Researcher: What surface does the binder cover on our target, a bacterial antitoxin SocA-like Panacea domain-containing protein?

Modeller: Several helices and the neighbouring loops, with aromatic and aliphatic side chains among acidic ones. All structures and binding effects here are predicted from computer models rather than measured.

Researcher: The target sequence is MLTSLDVAEYFISMQTDDAGDAISNLKLQKLLYYAQGYSLALRDGPLFNDDFQAWEHGPVIPAIYRRFSKYRSGAIPKPENFSLKKYSAEEREFLDDIYYTYGQFSAWALREMSHQTTPWKEAARNEIISRESMKQFFKTQVDNDQTQTIPNHC

The starting binder, a three-helix minibinder, is SRIERLIRRLAEEGFSPQIYFRLRFLERAIRKNPNLSEEEKRRFIERIEEVLEEWRRKLEESQ

This is the structural model for those sequences.
Amino acid sequence: MLTSLDVAEYFISMQTDDAGDAISNLKLQKLLYYAQGYSLALRDGPLFNDDFQAWEHGPVIPAIYRRFSKYRSGAIPKPENFSLKKYSAEEREFLDDIYYTYGQFSAWALREMSHQTTPWKEAARNEIISRESMKQFFKTQVDNDQTQTIPNHC
Amino acid sequence: SRIERLIRRLAEEGFSPQIYFRLRFLERAIRKNPNLSEEEKRRFIERIEEVLEEWRRKLEESQ
Repeated sequence: MLTSLDVAEYFISMQTDDAGDAISNLKLQKLLYYAQGYSLALRDGPLFNDDFQAWEHGPVIPAIYRRFSKYRSGAIPKPENFSLKKYSAEEREFLDDIYYTYGQFSAWALREMSHQTTPWKEAARNEIISRESMKQFFKTQVDNDQTQTIPNHC
Repeated sequence: SRIERLIRRLAEEGFSPQIYFRLRFLERAIRKNPNLSEEEKRRFIERIEEVLEEWRRKLEESQ
């Protein structure tokens, strides 16, 4: 099983030198949130063991937030010795999918989108967002039941 | 077939992260379906991958 830091470093490694492609701490937390949510729905299990907390600016893994807090709102530098060897081909495909689909949005847009998700809305501020709430919500996003409504930009 | 119609409907709705992952979820269901031949699985998965690749290409162009 990957750690949350392993997944964070994967996303940070995908940055290009273009300023619009930068990953701040806020954007990183949102990419981690969607990665875990879709893992629970699509892969029938968590991608990593850390829990999210429902902070004012959306879901956050506190240990990862503190790890990168020194960069404030700026881009997190790429890891110097990053290696793909720890990631399976299936894990790389899944993480690439998350990056391409959600990484296109600004940190602020991802924050607003995360505020519209049931797991964040229903958790008390600064409390743990339950993994079961995440699984239930993200399953509604991927199920092909014709009676379900698919919200844009959640 | 029912699967082909679902793929077409999802593709016609247009790209969003949710629709992208609905196609991925369908892809996994197709791989696990014991009632589909290997040729049918290959054909459906190939169609899904064409849609996903087209969307990935468009996202790259917007950067």

What if the binder takes proline in place of Leu6, lysine in place of Glu13 and histidine in place of Phe15?

Modeller: The predicted complex is far less stable, with no reliable placement. Leu6 originally touches target Asn144, Glu13 grazes target Ile150, and the loop residue Phe15 meets target Thr101. Proline may disrupt the first helix, but the edits can't be separated.

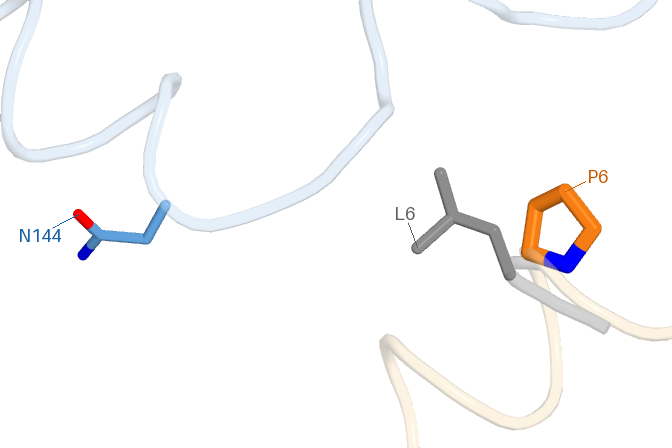
Proline in place of Leu6 near target Asn144, with the old side chain gray, the new one orange and the target's residues blue. Only one of the repeated predictions is pictured each time, with dashes for its possible hydrogen bonds; the text follows the consensus of the predictions, so the two can differ.

Researcher: Do tyrosine in place of Gln18, leucine in place of Phe21 and glutamine in place of Arg24 improve affinity?

Modeller: No, predicted affinity is far poorer, and the docking is uncertain. All lie in the second helix. Gln18 meets target Gln141 and Ile150, Phe21 nestles among target Tyr38, Leu42, Asp97, Ile98 and Thr101, and Arg24 forms salt bridges with target Glu93 and Asp97. Losing the ring or the charge could be costly.

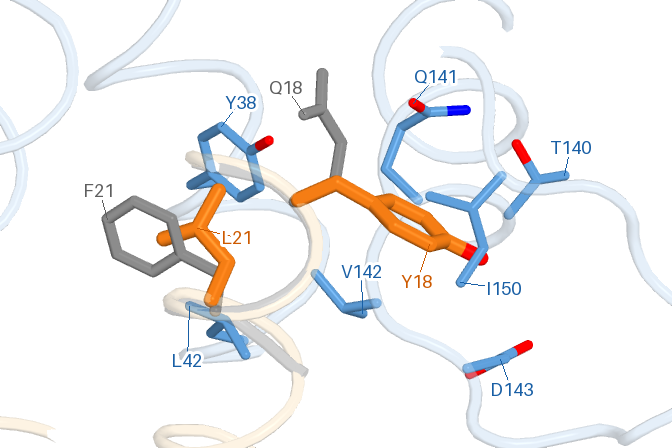
Leucine in place of Phe21 and tyrosine in place of Gln18, laid onto the earlier pose, with target Tyr38, Leu42 and Gln141.

Researcher: Are asparagine in place of Leu6, leucine in place of Phe15 and isoleucine in place of Pro17 an improvement?

Modeller: They are a large predicted step backward, leaving no dependable arrangement. Besides changing the side chains facing target Asn144 and Thr101, they remove a proline that rests against target Thr101, Tyr102 and Phe105. Its rigid ring may help shape the second helix's start.

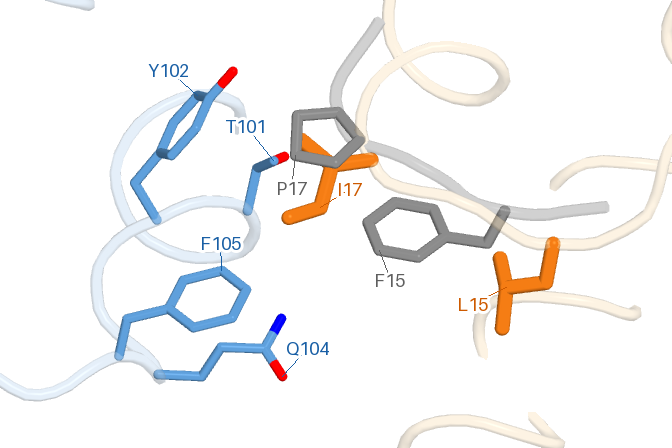
Isoleucine in place of Pro17 and leucine in place of Phe15, with target Thr101, Tyr102 and Phe105.

Researcher: Does histidine in place of Arg24, alone, hurt binding?

Modeller: Yes, predicted binding suffers badly, and the binder finds no convincing position. Histidine is shorter and mostly neutral, so it probably cannot replace arginine's salt bridges to target Glu93 and Asp97.

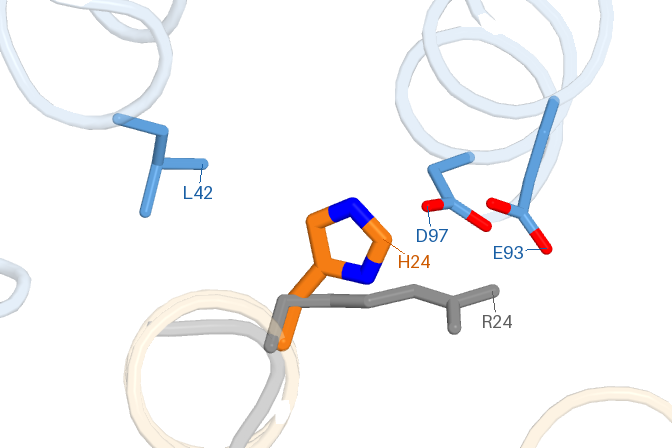
Histidine in place of Arg24, laid onto the earlier pose, with target Glu93 and Asp97.

Researcher: How would you classify phenylalanine in place of Tyr20, tyrosine in place of Phe25 and isoleucine in place of Leu59?

Modeller: Predicted binding increases, making this the best design so far. Phe20 gives up a hydrogen bond to target Asp97 but still lies against it and Thr101. Tyr25 keeps target Leu42 and Val142 and adds Asp143, while position 59, in the third helix, moves from target Tyr100 to Gln104. Tyr25's wider reach may help, though no edit is isolated.

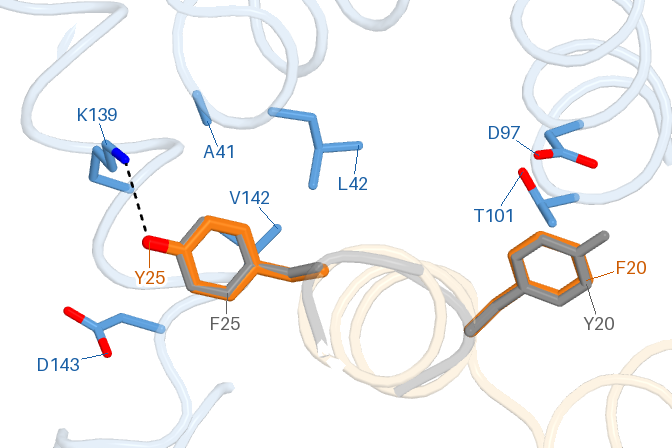
Tyrosine in place of Phe25 and phenylalanine in place of Tyr20, with target Leu42, Asp97, Thr101, Val142 and Asp143.

Researcher: Building on that, what about glutamine in place of Arg22, aspartate in place of Ile59 and alanine in place of Glu60?

Modeller: The modelled complex is much less stable, and the binder shifts. Gln22 keeps target Val142 and trades a hydrogen bond with Asn144 for bonds to Gln141, Asp143 and Gln146. But Asp59 only brushes target Gln104, Ala60 loses target Tyr100, and binder Phe15 and Pro17 leave target Thr101. Even new salt bridges from binder Arg9 apparently cannot compensate.

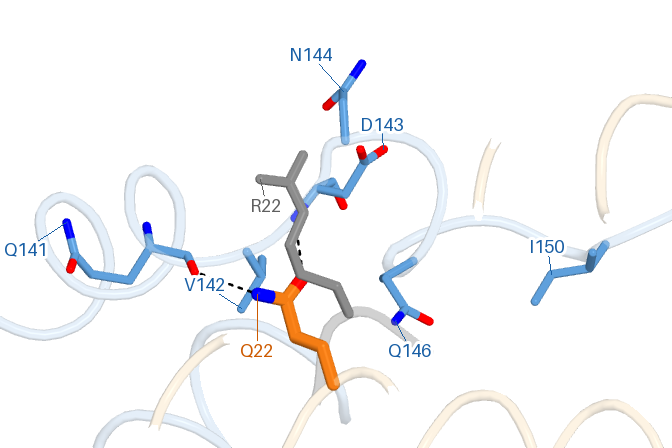
Glutamine in place of Arg22, with target Gln141, Val142, Asp143 and Gln146.

Researcher: Is affinity better with serine in place of Leu6, leucine in place of Gln18 and threonine in place of Gln63?

Modeller: No, expected affinity is much poorer, with no trustworthy docking. The original residues touch target Asn144, Gln141 and, faintly, Gln104, respectively. Those modest contacts don't explain so large a loss.

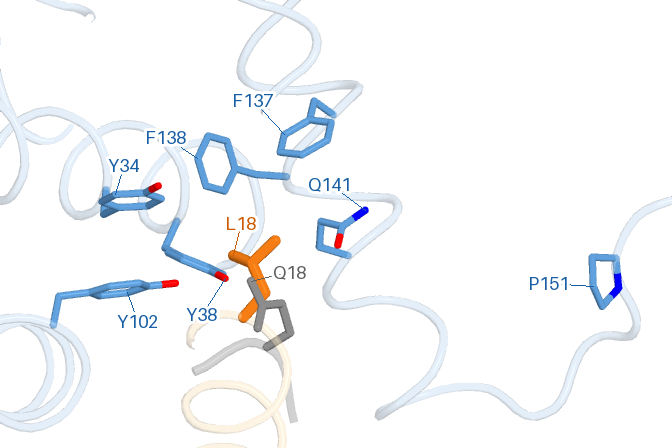
Leucine in place of Gln18, with target Tyr38, Tyr102 and Gln141.

Researcher: Do methionine in place of Phe21, leucine in place of Tyr25 and leucine in place of Arg28 improve on the best design so far?

Modeller: They are a major predicted setback, and the placement is unresolved. Arg28 only skims target Leu42 here, but Phe21 fills the patch around target Tyr38 and Ile98, and Tyr25 spans target Leu42, Val142 and Asp143. Aliphatic chains may cover these surfaces less well than flat rings.

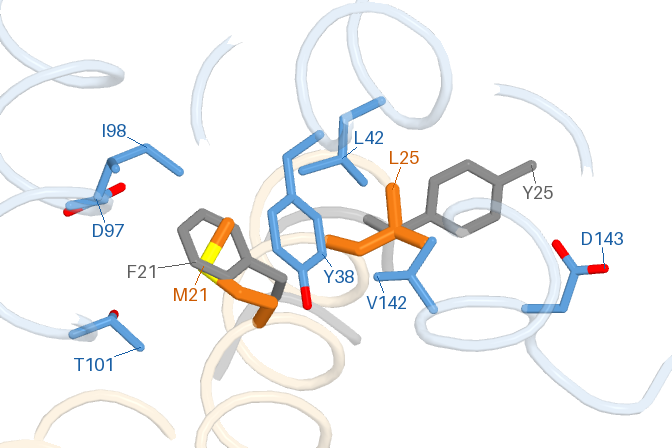
Methionine in place of Phe21 and leucine in place of Tyr25, with target Tyr38, Leu42, Ile98 and Val142.

Researcher: Is binding harmed by proline in place of Leu6, alanine in place of Pro17 and phenylalanine in place of Tyr25?

Modeller: Yes, severely in the prediction, which settles on no clear arrangement. The starting binder docks with Phe25, so I suspect the helical proline facing target Asn144, or losing Pro17's fit against target Tyr102 and Phe105.

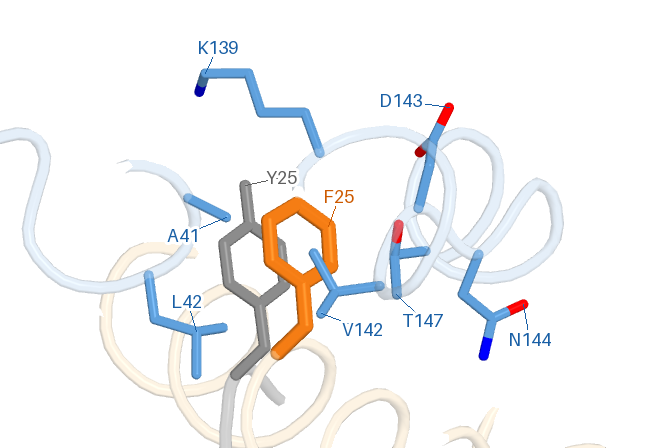
Phenylalanine in place of Tyr25, with target Leu42, Val142 and Asp143.

Researcher: And the effect of isoleucine in place of Glu60?

Modeller: Computed binding increases, and this becomes the best design so far. Both side chains lie against target Tyr100. A nonpolar group probably suits that ring better than a carboxylate, which is costly to shield from water.

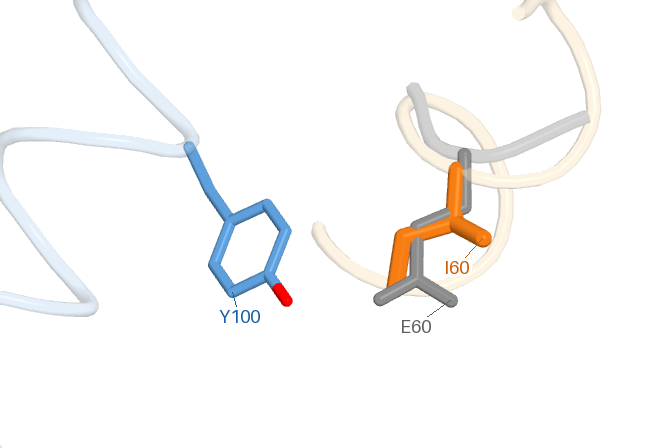
Isoleucine in place of Glu60, with target Tyr100.

Researcher: From there, how stable is the complex with alanine in place of Phe15, leucine in place of Arg22 and tyrosine in place of Ile60?

Modeller: Far less stable, by prediction. Leu22 keeps target Val142 and Tyr60 keeps target Tyr100, but Ala15 loses target Thr101 and binder Arg24 stops resting against target Glu93. New contacts with target Gln146, Thr147 and Ile150 seemingly don't offset that.

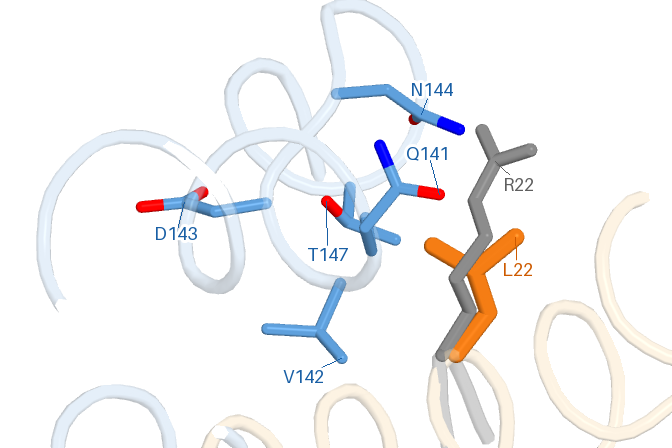
Leucine in place of Arg22, with target Gln141, Val142 and Asp143.

Researcher: Does affinity rise with threonine in place of Ser16, leucine in place of Pro17 and asparagine in place of Arg22?

Modeller: No, modelled affinity falls sharply, without a credible placement. Ser16 has no lasting target contact, whereas Pro17 meets target Thr101, Tyr102 and Phe105, and Arg22 meets target Val142. Either site could be responsible, as could a changed loop shape.

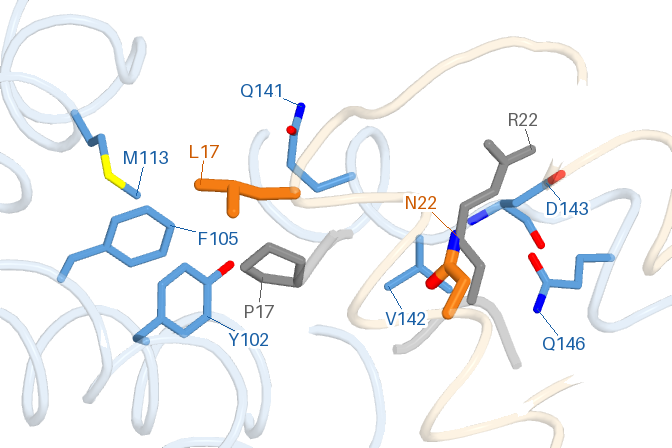
Leucine in place of Pro17 and asparagine in place of Arg22, with target Tyr102, Phe105 and Val142.

Researcher: Are serine in place of Glu13, tyrosine in place of Phe20 and isoleucine in place of Tyr25 a step forward?

Modeller: A predicted step backward. Position 13 stays off the target, and Tyr20 regains its hydrogen bond to target Asp97, while binder Arg56 loses its salt bridge there. Ile25 keeps target Leu42 but not Val142 or Asp143, again suggesting that a ring fits better.

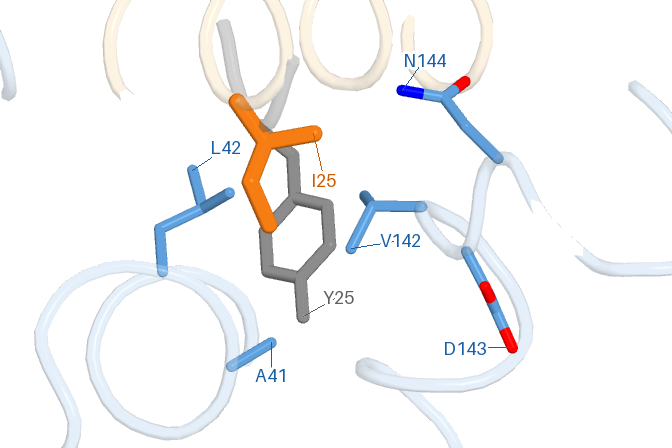
Isoleucine in place of Tyr25, with target Leu42, Val142 and Asp143.

Researcher: Do arginine in place of Gln18, glutamate in place of Arg22 and proline in place of Leu26 hurt?

Modeller: Yes, predicted binding is far weaker and the docking unreliable. The old residues meet target Gln141, Val142 and, lightly, Asn144, respectively. Proline may kink the second helix, and glutamate brings negative charge toward an acidic target loop.

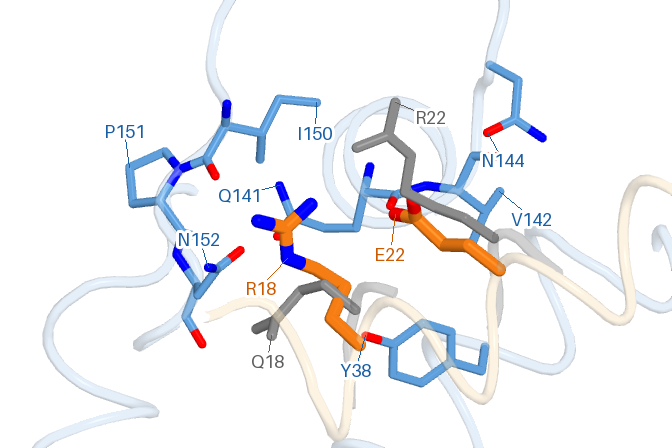
Glutamate in place of Arg22 and arginine in place of Gln18, laid onto the earlier pose, with target Gln141, Val142 and Asn144.

Researcher: How do you classify glycine in place of Ser16?

Modeller: Predicted binding decreases. Neither residue holds a target contact, so contacts don't explain it. Serine often caps the start of a helix, and may steady this loop.

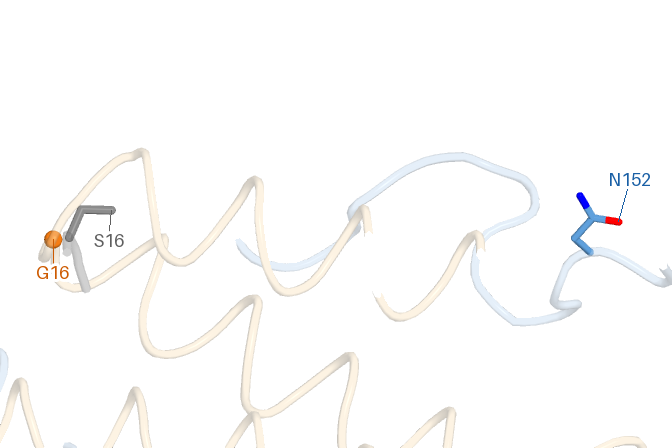
Glycine in place of Ser16, with target Asn152.

Researcher: What happens to stability with isoleucine in place of Leu10, leucine in place of Phe15 and phenylalanine in place of Leu26?

Modeller: The computed complex is less stable. Positions 10 and 26 lose their faint touches on target Asn144, and Leu15 no longer reaches target Thr101. Hydrophobicity alone seems insufficient without the right shape.

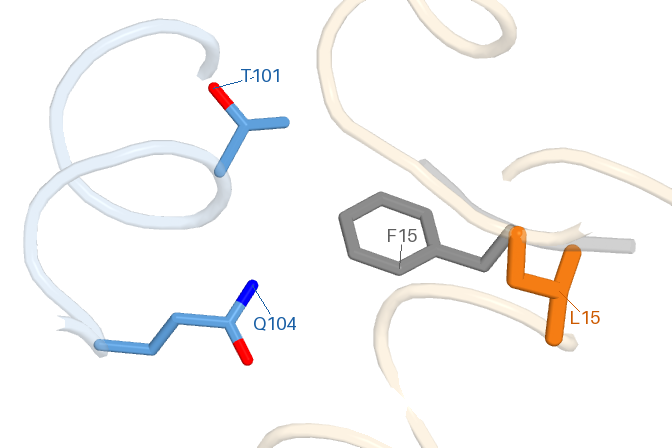
Leucine in place of Phe15, with target Thr101 and Gln104.

Researcher: Does tyrosine in place of Ser16 give better affinity?

Modeller: No, predicted affinity is poorer. Tyrosine gains a contact with target Asn152, but binder Phe15 loses target Thr101. As with glycine, serine's removal may disturb the loop.

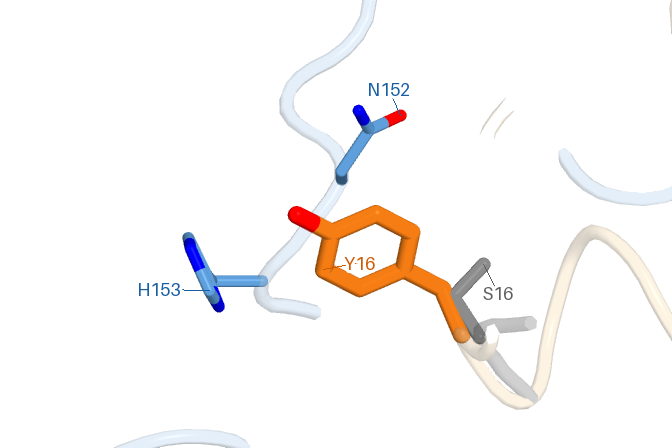
Tyrosine in place of Ser16, with target Asn152 and His153.

Researcher: Are valine in place of Gln18, valine in place of Arg28 and leucine in place of Ala29 an improvement?

Modeller: Yes, a predicted improvement, and now the best design so far. Val18 keeps target Gln141, and Leu29 grazes target Thr147. Val28 gives up arginine's hydrogen bond to target Leu42's backbone and its salt bridge with Asp44. Binder Phe21 and Tyr25 leave target Leu42, but Tyr25 gains target Lys139, and binder Ile3 and Leu6 gain target Ile150. That repacking may outweigh the losses, though no single edit can take credit.

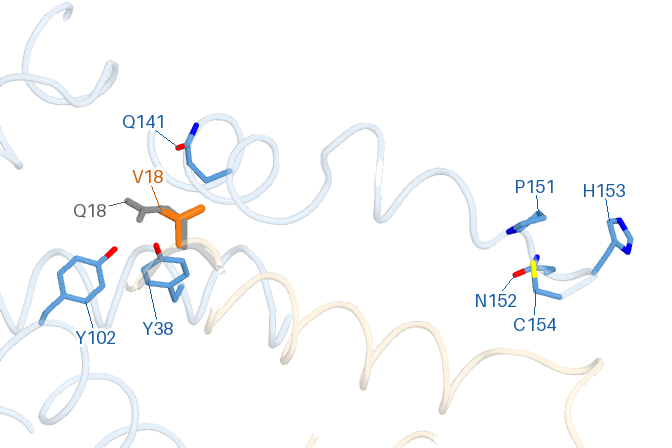
Valine in place of Gln18, with target Tyr38, Tyr102 and Gln141.

Researcher: On that design, do arginine in place of Leu6, leucine in place of Phe20 and serine in place of Leu26 hurt binding?

Modeller: Yes, predicted binding weakens, and the binder shifts. Leu20 keeps target Asp97 and Thr101. Arg6 trades contact with target Gln146, Thr147 and Ile150 for hydrogen bonds to the backbone of Val142 and Asn144 and a salt bridge with Asp145. Binder Ser26 and Ile3 lose target Ile150, and Val18 loses target Gln141. Polar bonds seem a poor exchange for that nonpolar cluster.

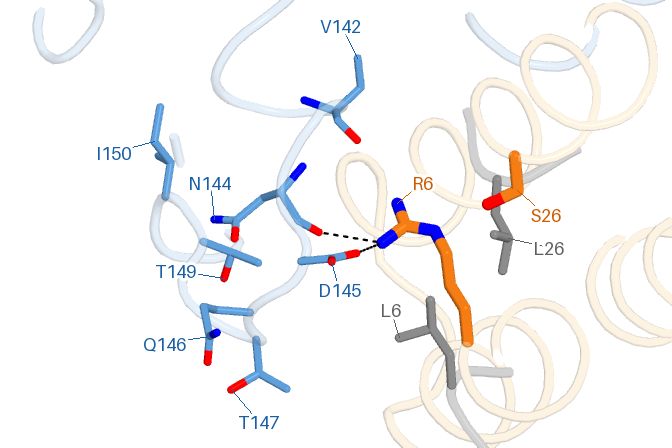
Arginine in place of Leu6 and serine in place of Leu26, with target Asn144, Asp145 and Ile150.

Researcher: Which design is best overall?

Modeller: The mutant carrying Val18, Phe20, Tyr25, Val28, Leu29, Ile59 and Ile60. It is predicted to bind far better than the start, with a confidently modelled interface. Its sequence is SRIERLIRRLAEEGFSPVIFFRLRYLEVLIRKNPNLSEEEKRRFIERIEEVLEEWRRKIIESQ

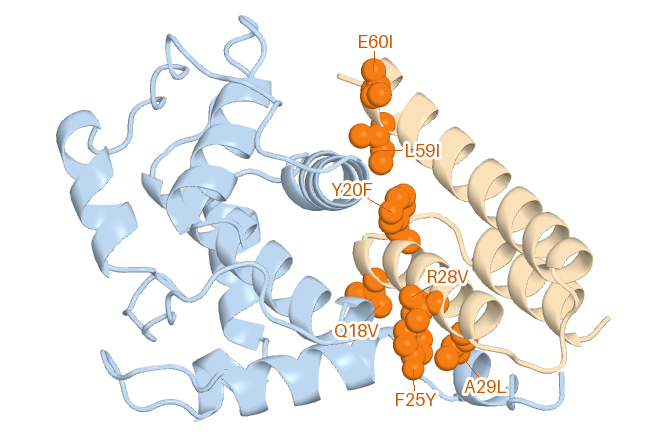
The final complex, target pale blue and binder pale orange, with side chains that differ from the start as orange spheres.

Researcher: What does this target want from a binder?

Modeller: The predictions favor aromatic rings along the second helix: Phe20 against target Asp97 and Thr101, Phe21 against target Tyr38, Ile98 and Tyr102, and Tyr25 against target Val142. They also favor keeping binder Phe15 and Pro17 at target Thr101, Arg22 by target Gln141 and Val142, and nonpolar binder residues 3, 6 and 26 around target Ile150. Single edits give the clearest support, for Arg24 facing target Glu93 and Asp97, Ile60 against target Tyr100, and Ser16 in the binder's loop.

The predictions disfavor mutants that put proline inside helices, remove the rings at binder positions 15, 21 or 25, or trade nonpolar contact for extra polar bonds, although those lessons come from combined edits.